# Mutating a nanobody against a YozE family protein

The target was a YozE family protein from Gammaproteobacteria, possibly a single domain of it.

Target sequence: MNQRKHEPSNFYVWLLKQTDQKSPIGDLAKDVKIDTFFPRAGSSIEPFKKYLMQKSVDSLVIQALEDAWLKYSESNTSEITGLTRP

Starting nanobody (VHH): QVQLQESGGGLVQAGGSLRLSCAASAAISSFKYVGWYRQAPGKERAAAAAATSDGVTYAADSVKGRFTISRDNAKNTVYLQMNSLKPEDTAVYYCAAGQRFTSFSGYWGQGTQVTVSS

Computed backbone of the complex, before any changes:
């Protein structure tokens, strides 16, 4: 039932478009843009969160990632919620 | 090599205020991020507040609304205004400066003790 194969853009690509935001998400995006080892693919927050945790980042950075993932997921909600028929 | 020196710590009654200062030996305008960390007895060092060169500020939930970070690029100084102090704010406070949000600890001060008595 779930359609995991399609997103209008993936999280990595979406995040890189946020670099000009004056926010924690924007600051995260700027760092991701110059981090050649940052994961580029994932169907959940977990590979991105695991990567950042391995870098021993502050809790403020993890909060920014969680907020970014939520905003990304909301931008794709119409496609996901289109599968709400029983 | 950049050196950071904290000052302004001390003993204060609960409900009181303190202002910490952090003097830098080089231009703090060259750092994207400055911040204050604290280490309470028996705890790991944790970020309390941070600021970007663009004026965006961040604060831990435990100090939000009570602590305000600022920087004065002309004086090469970072400040932490601490209001409504509580005994749980007792810690060694460290100044830090760096170039990346995800790698905050480029340079560190030696720390200044803040003790809040009940």
């Amino acid at each position: 039932m779930n359609q995991r194969k399609h997103e209008p853009s993936n999280f990595y690509v979406w995040l890189l478009k946020q670099t000009d935001q004056k926010s924690p998400i924007g600051d995260l995006a700027k760092d991701v843009k110059i981090d050649t080892f940052f994961p580029r693919a994932g169907s959940s927050i977990e590979p991105f969160k695991k990567y950042l945790m391995q870098k021993s980042v502050d809790s403020l950075v993890i909060q920014a990632l969680e907020d970014a993932w939520l905003k990304y997921s909301e931008s794709n909600t119409s496609e996901i919620t289109g599968l709400t028929r029983p | 090599q950049v050196q950071l020196q904290e000052s302004g710590g001390g003993l204060v009654q609960a409900g009181g205020s303190l202002r910490l200062s952090c003097a830098a030996s080089a231009a703090i305008s060259s750092f994207k991020y400055v911040g204050w960390y604290r280490q309470a007895p028996g705890k790991e060092r944790a970020a309390a507040a941070a600021a970007t060169s663009d004026g965006v500020t961040y604060a831990a939930d435990s100090v939000k609304g009570r602590f305000t970070i600022s920087r004065d690029n002309a004086k090469n100084t970072v400040y932490l205004q601490m209001n409504s102090l509580k005994p749980e704010d007792t810690a060694v406070y460290y100044c830090a400066a760096g170039q990346r949000f995800t790698s905050f600890s480029g340079y560190w001060g030696q720390g200044t003790q803040v003790t809040v008595s009940s």

The site comprised two largely helical stretches of the target, K22 to I34 and L52 to A64. Numbering is sequential along each chain and follows no antibody scheme. All structures and outcomes here are model predictions; none came from experiment. The starting nanobody could not be placed on the target with confidence.

## Round 1: T102K and S103H

Seemingly, this CDR3 variant's predicted affinity was lower than that of the starting design. Neither had a reliable binding geometry, so contacts could not explain the difference.

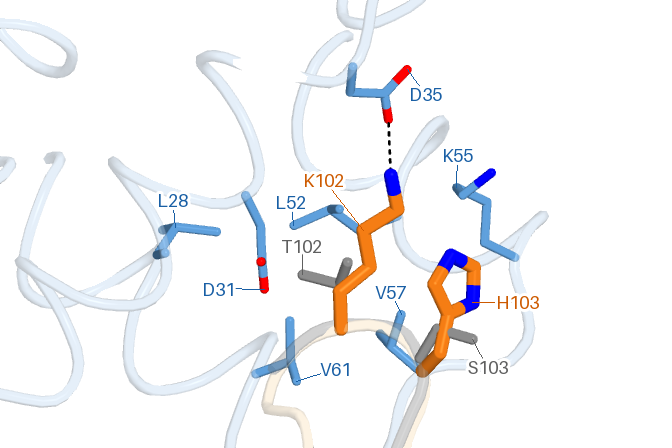
T102K and S103H near target L28, D31 and V61, with old side chains gray, new ones orange and target residues blue. These views use one predicted model apiece and draw its polar contacts as dashes; the discussion ignores those that don't recur across predictions.

## Round 2: F101H and F104H

The binder bearing F101H and F104H was predicted to engage the target less tightly than the start. Two CDR3 phenylalanines became smaller and more polar, but the placement remained too uncertain to interpret.

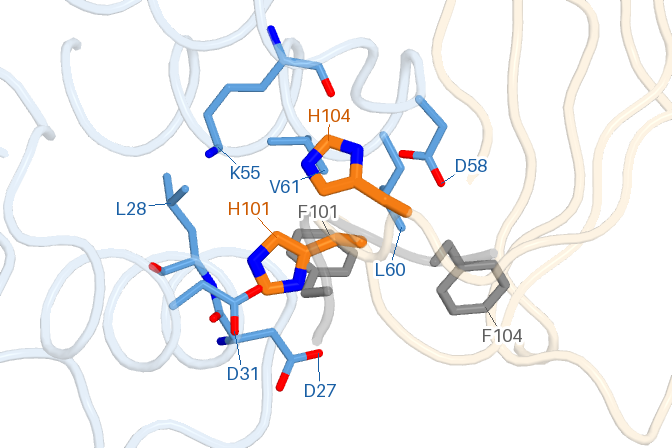
F101H and F104H with target D27, L28, D58 and L60.

## Round 3: R100I and F104Y

When R100I and F104Y were introduced into CDR3, predicted binding held roughly steady. No dependable pose emerged, and the starting design was retained.

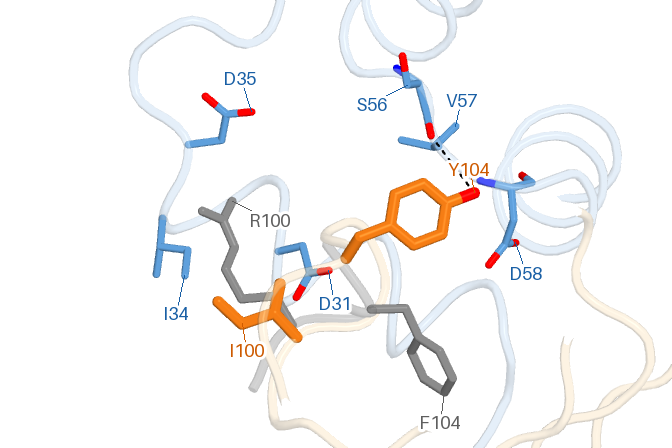
R100I and F104Y with target D31, I34, S56 and D58.

## Round 4: F104R

The F104R variant's computed affinity exceeded that of the start, and it became the best design so far. The nanobody now had a credible pose, with R104 grazing target S56 and D58. A flexible cation may suit this polar, acidic loop better than phenylalanine, although no salt bridge formed.

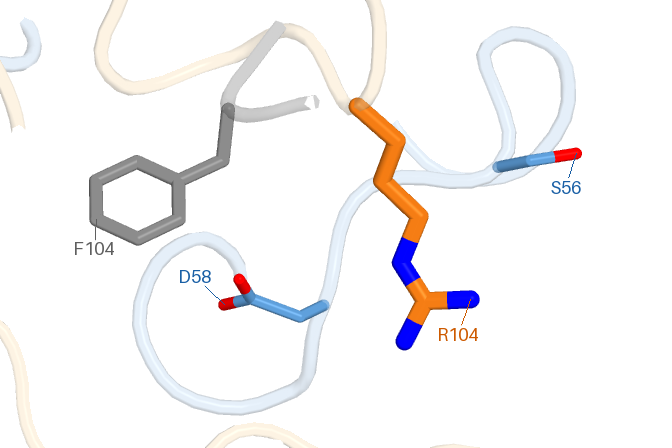
F104R with target S56 and D58.

## Round 5: A59K and G98R

The binder bearing A59K and G98R was predicted to bind more tightly than the best design so far, and both mutations were kept. In CDR3, G98 had made no lasting contact, whereas R98 formed a salt bridge with target D58. Binder R104 also settled against target S56. In CDR2, A59 had brushed target L60, and K59 merely added a light touch on Q63. The salt bridge was the likelier cause, though untested alone.

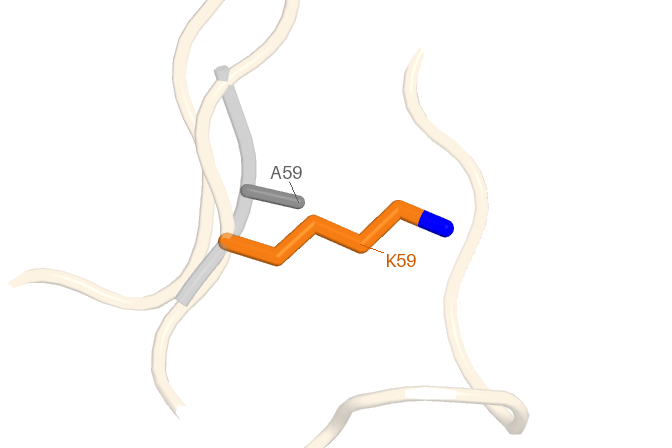
A59K, with no target residue close enough to be drawn.

## Round 6: D54E and Y58R

When D54E and Y58R entered CDR2, predicted binding declined, and both were discarded. Binder Y58 had rested on target P24 and L60 and hydrogen-bonded to D27; arginine kept only P24. Binder D54 had lain against target K22, whereas E54 only skimmed K30. Binder F101 gained contact with P24, apparently too little compensation.

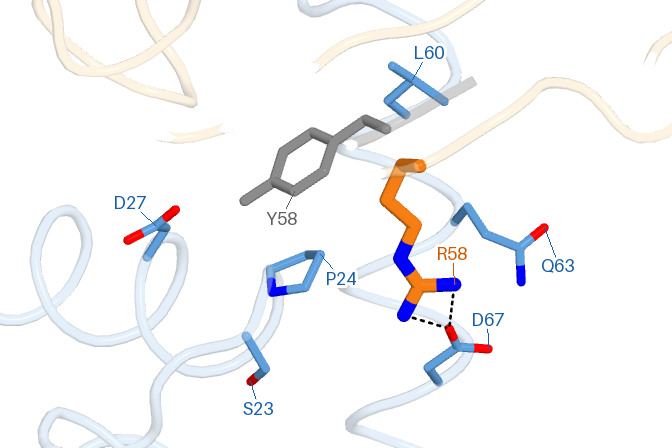
Y58R with target P24, D27 and L60.

## Round 7: Y58I and R98N

The variant with Y58I and R98N had lower predicted affinity than the best design so far. Isoleucine preserved the packing on target P24 and L60 but could not hydrogen-bond to D27, and the short, neutral N98 lost the salt bridge to target D58. Binder K32 paired with D27, but also approached the like-charged target K30. Either lost bond could have mattered.

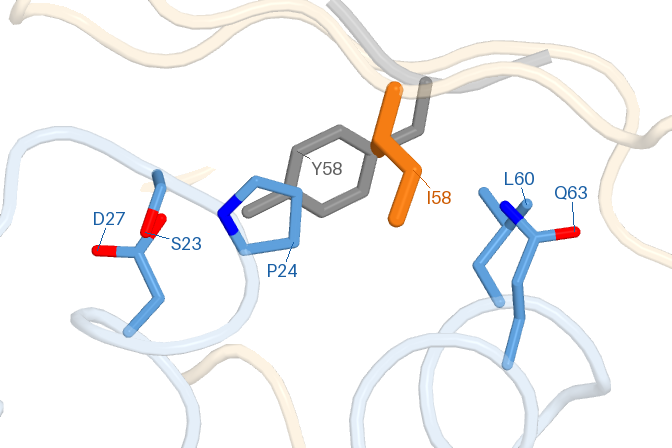
Y58I with target P24, D27 and L60.

## Round 8: T102I

The binder bearing T102I was modelled as engaging the target less tightly. In CDR3, T102 had hydrogen-bonded to target D31 through both backbone and side chain, while packing on D31 and V61. Isoleucine kept the backbone bond and lay against L28, D31 and L52. The added hydrophobic contact apparently could not replace a hydroxyl beside the carboxylate.

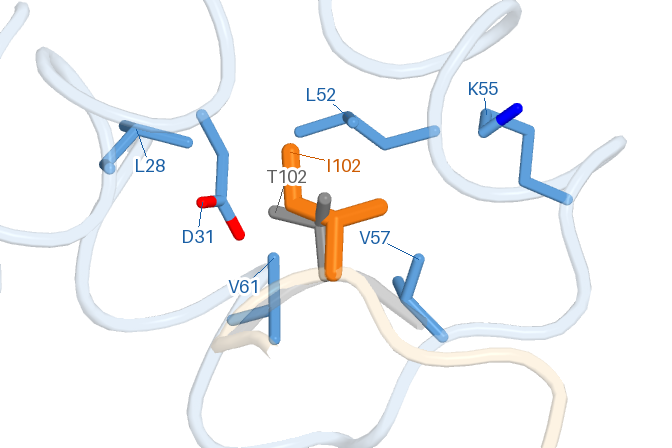
T102I with target L28, D31, L52 and V61.

## Round 9: Y33L, V56T and R100K

When Y33L, V56T and R100K were introduced, computed binding weakened. In CDR1, Y33 had packed against and hydrogen-bonded to target D27, whereas leucine only brushed L60. In CDR2, T56 kept valine's contact with target P24 but lost K22. In CDR3, K100 kept arginine's contact with target D31 but lost I34. With losses at every position, none could be singled out.

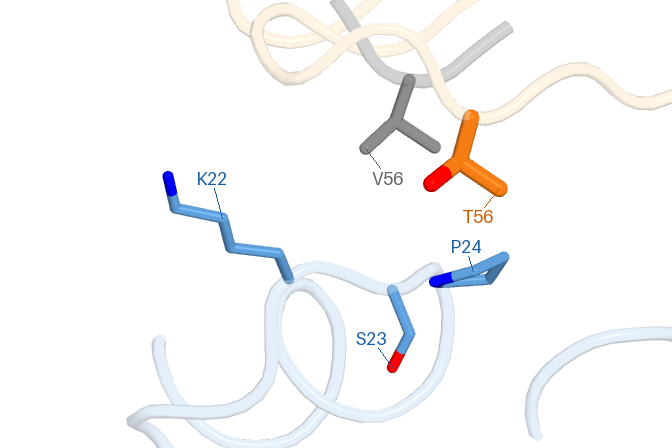
V56T with target K22, S23 and P24.

## Round 10: V56Q, Y58L and F101V

Predicted affinity for this triple variant was far below that of the best design so far, and no trustworthy pose remained. Binder F101 had lain among target D27, L28, L60, V61 and A64, its backbone hydrogen-bonded to D31. Valine was probably too small to fill that space, although the changes to binder V56 and Y58 also disturbed residues resting on target P24.

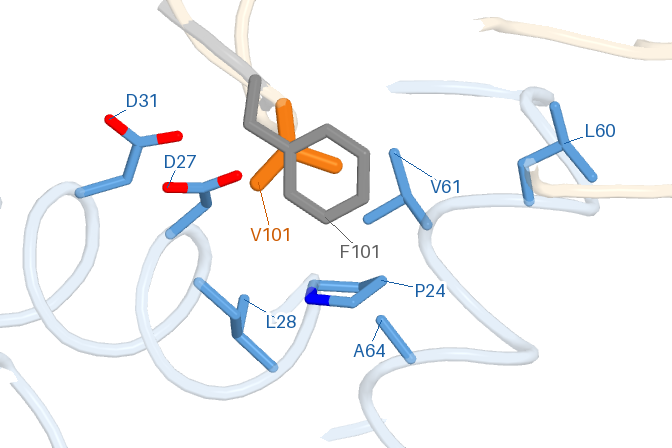
F101V with target D27, L28, L60, V61 and A64.

## Round 11: Y58F, R98H and R100Y

The binder bearing Y58F, R98H and R100Y was expected to bind less tightly. F58 packed on target P24, D27 and L60 but lacked the hydroxyl that had bonded to D27. H98 lost the salt bridge to target D58, and Y100 retained target I34 but not D31. As in round 7, two polar links disappeared together.

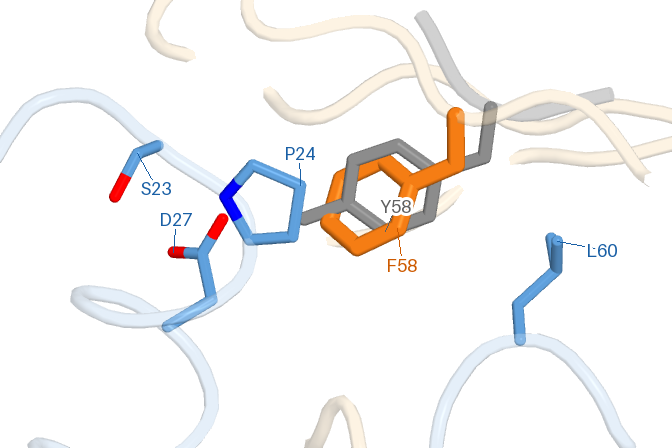
Y58F with target P24, D27 and L60.

## Round 12: Y33H, R100Y and R104H

When Y33H, R100Y and R104H were introduced, predicted binding fell. H33 still packed on target D27 but lost the hydrogen bond, and Y100 again held I34 without D31. H104 stayed against target S56 and added a hydrogen bond to its backbone, which seemingly did not offset the losses.

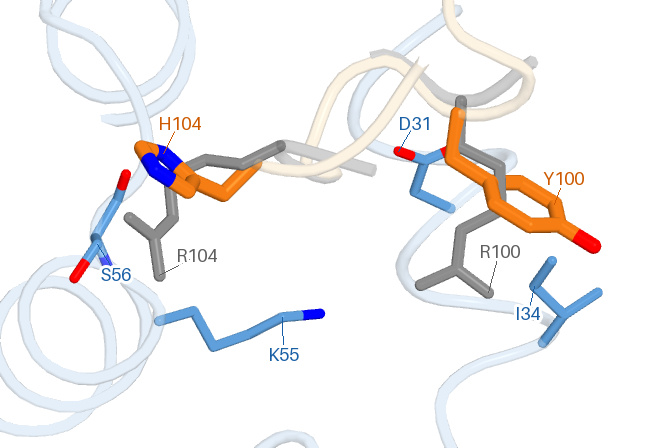
R100Y and R104H with target D31, I34 and S56.

## Round 13: F101Y and R104Y

This variant's computed affinity was much lower, and its position on the target became uncertain. The hydroxyl of Y101 may have fitted poorly in the largely nonpolar space that phenylalanine had occupied. However, binder R104, which had rested on target S56, also became aromatic again, so the cause was ambiguous.

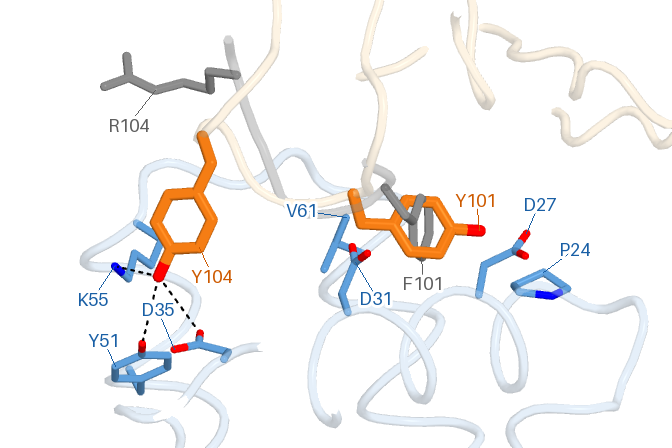
F101Y and R104Y with target D27, D31, K55 and V61.

## Round 14: V56L and R100Y

The binder bearing V56L and R100Y was predicted to engage the target more tightly, and became the best design so far. L56 kept valine's contact with target K22 but released P24, which binder F101 now reached. Binder Y58 gained packing on target S23 and a hydrogen bond to its backbone. Y100 covered both target D31 and I34, as arginine had. Since R100Y had also appeared in two variants predicted to be weaker, its effect could not be separated from its companions'.

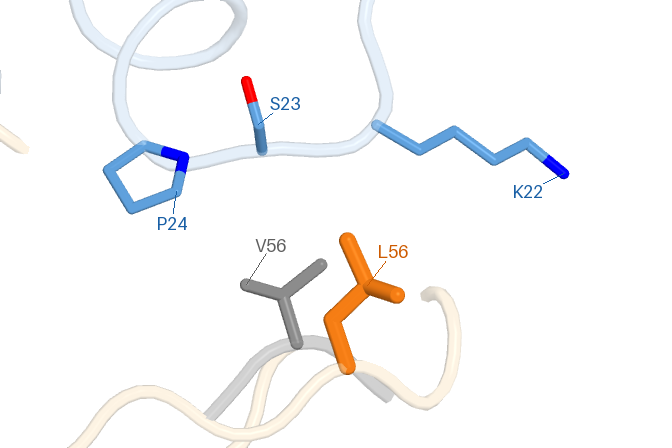
V56L with target K22, S23 and P24.

## Round 15: T52N, D54G and S105K

When T52N, D54G and S105K were introduced, predicted binding improved, and all three were kept. In CDR2, T52 had only grazed target D27, whereas the longer N52 hydrogen-bonded to it. Positions 54 and 105 made no persistent contact before or after. Binder L56 gained target S23, while the previous round's new Y58 and F101 contacts vanished. The new hydrogen bond was a plausible cause, though added positive charge or loop flexibility may have contributed.

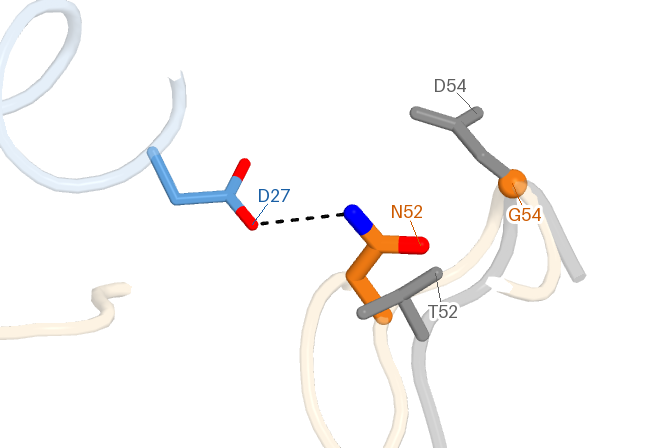
T52N and D54G with target D27.

## Round 16: Y33K

The Y33K variant's predicted affinity was lower than that of the best design so far. Lysine formed a salt bridge with target D58 but gave up tyrosine's packing and hydrogen bond at D27, and binder Y100 lost target D31. Another cation at D58, already paired with binder R98, was apparently a poor exchange.

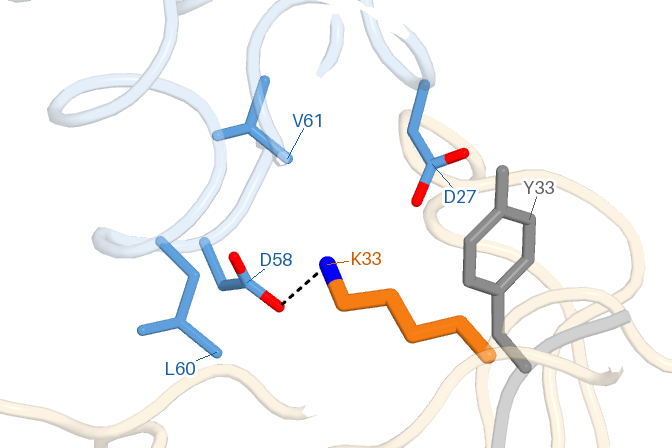
Y33K with target D27, D58, L60 and V61.

## The final design

The best design overall came from round 15 and carried T52N, D54G, V56L, A59K, G98R, R100Y, F104R and S105K. Its predicted binding was far better than the start's, with a confidently modelled interface.

Final sequence: QVQLQESGGGLVQAGGSLRLSCAASAAISSFKYVGWYRQAPGKERAAAAAANSGGLTYKADSVKGRFTISRDNAKNTVYLQMNSLKPEDTAVYYCAARQYFTSRKGYWGQGTQVTVSS

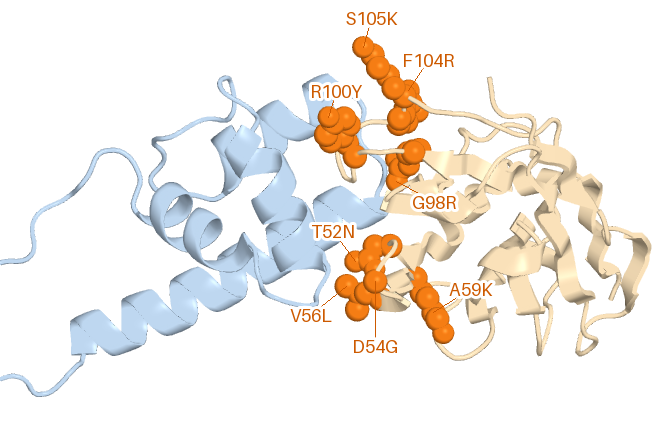
The final complex, with the target pale blue, the binder pale orange and side chains differing from the start as orange spheres.

## What this target wants from a binder

The predictions favored a hydrophobic core bordered by partners for three target aspartates. Binder F101 supplied the core, against target L28, L60, V61 and A64. Target D27 took hydrogen bonds from binder Y33, N52 and Y58, and target D31 from the hydroxyl of T102 and the backbones of F101 and T102. Target D58 paired with binder R98 and hydrogen-bonded to framework Y37, while framework A47 packed on D58 and L60; neither framework residue was varied.

At the edges, the predictions favored binder L56 against target S23 and P24, Y100 across target D31 and I34, and R104, which finally hydrogen-bonded to the backbone of target S56.

They disfavored trading away the hydroxyls at binder positions 33 and 102, even for a salt bridge or extra packing. Replacing Y58, R98 or F101 also always accompanied weaker predicted binding, although those mutations were never tested alone.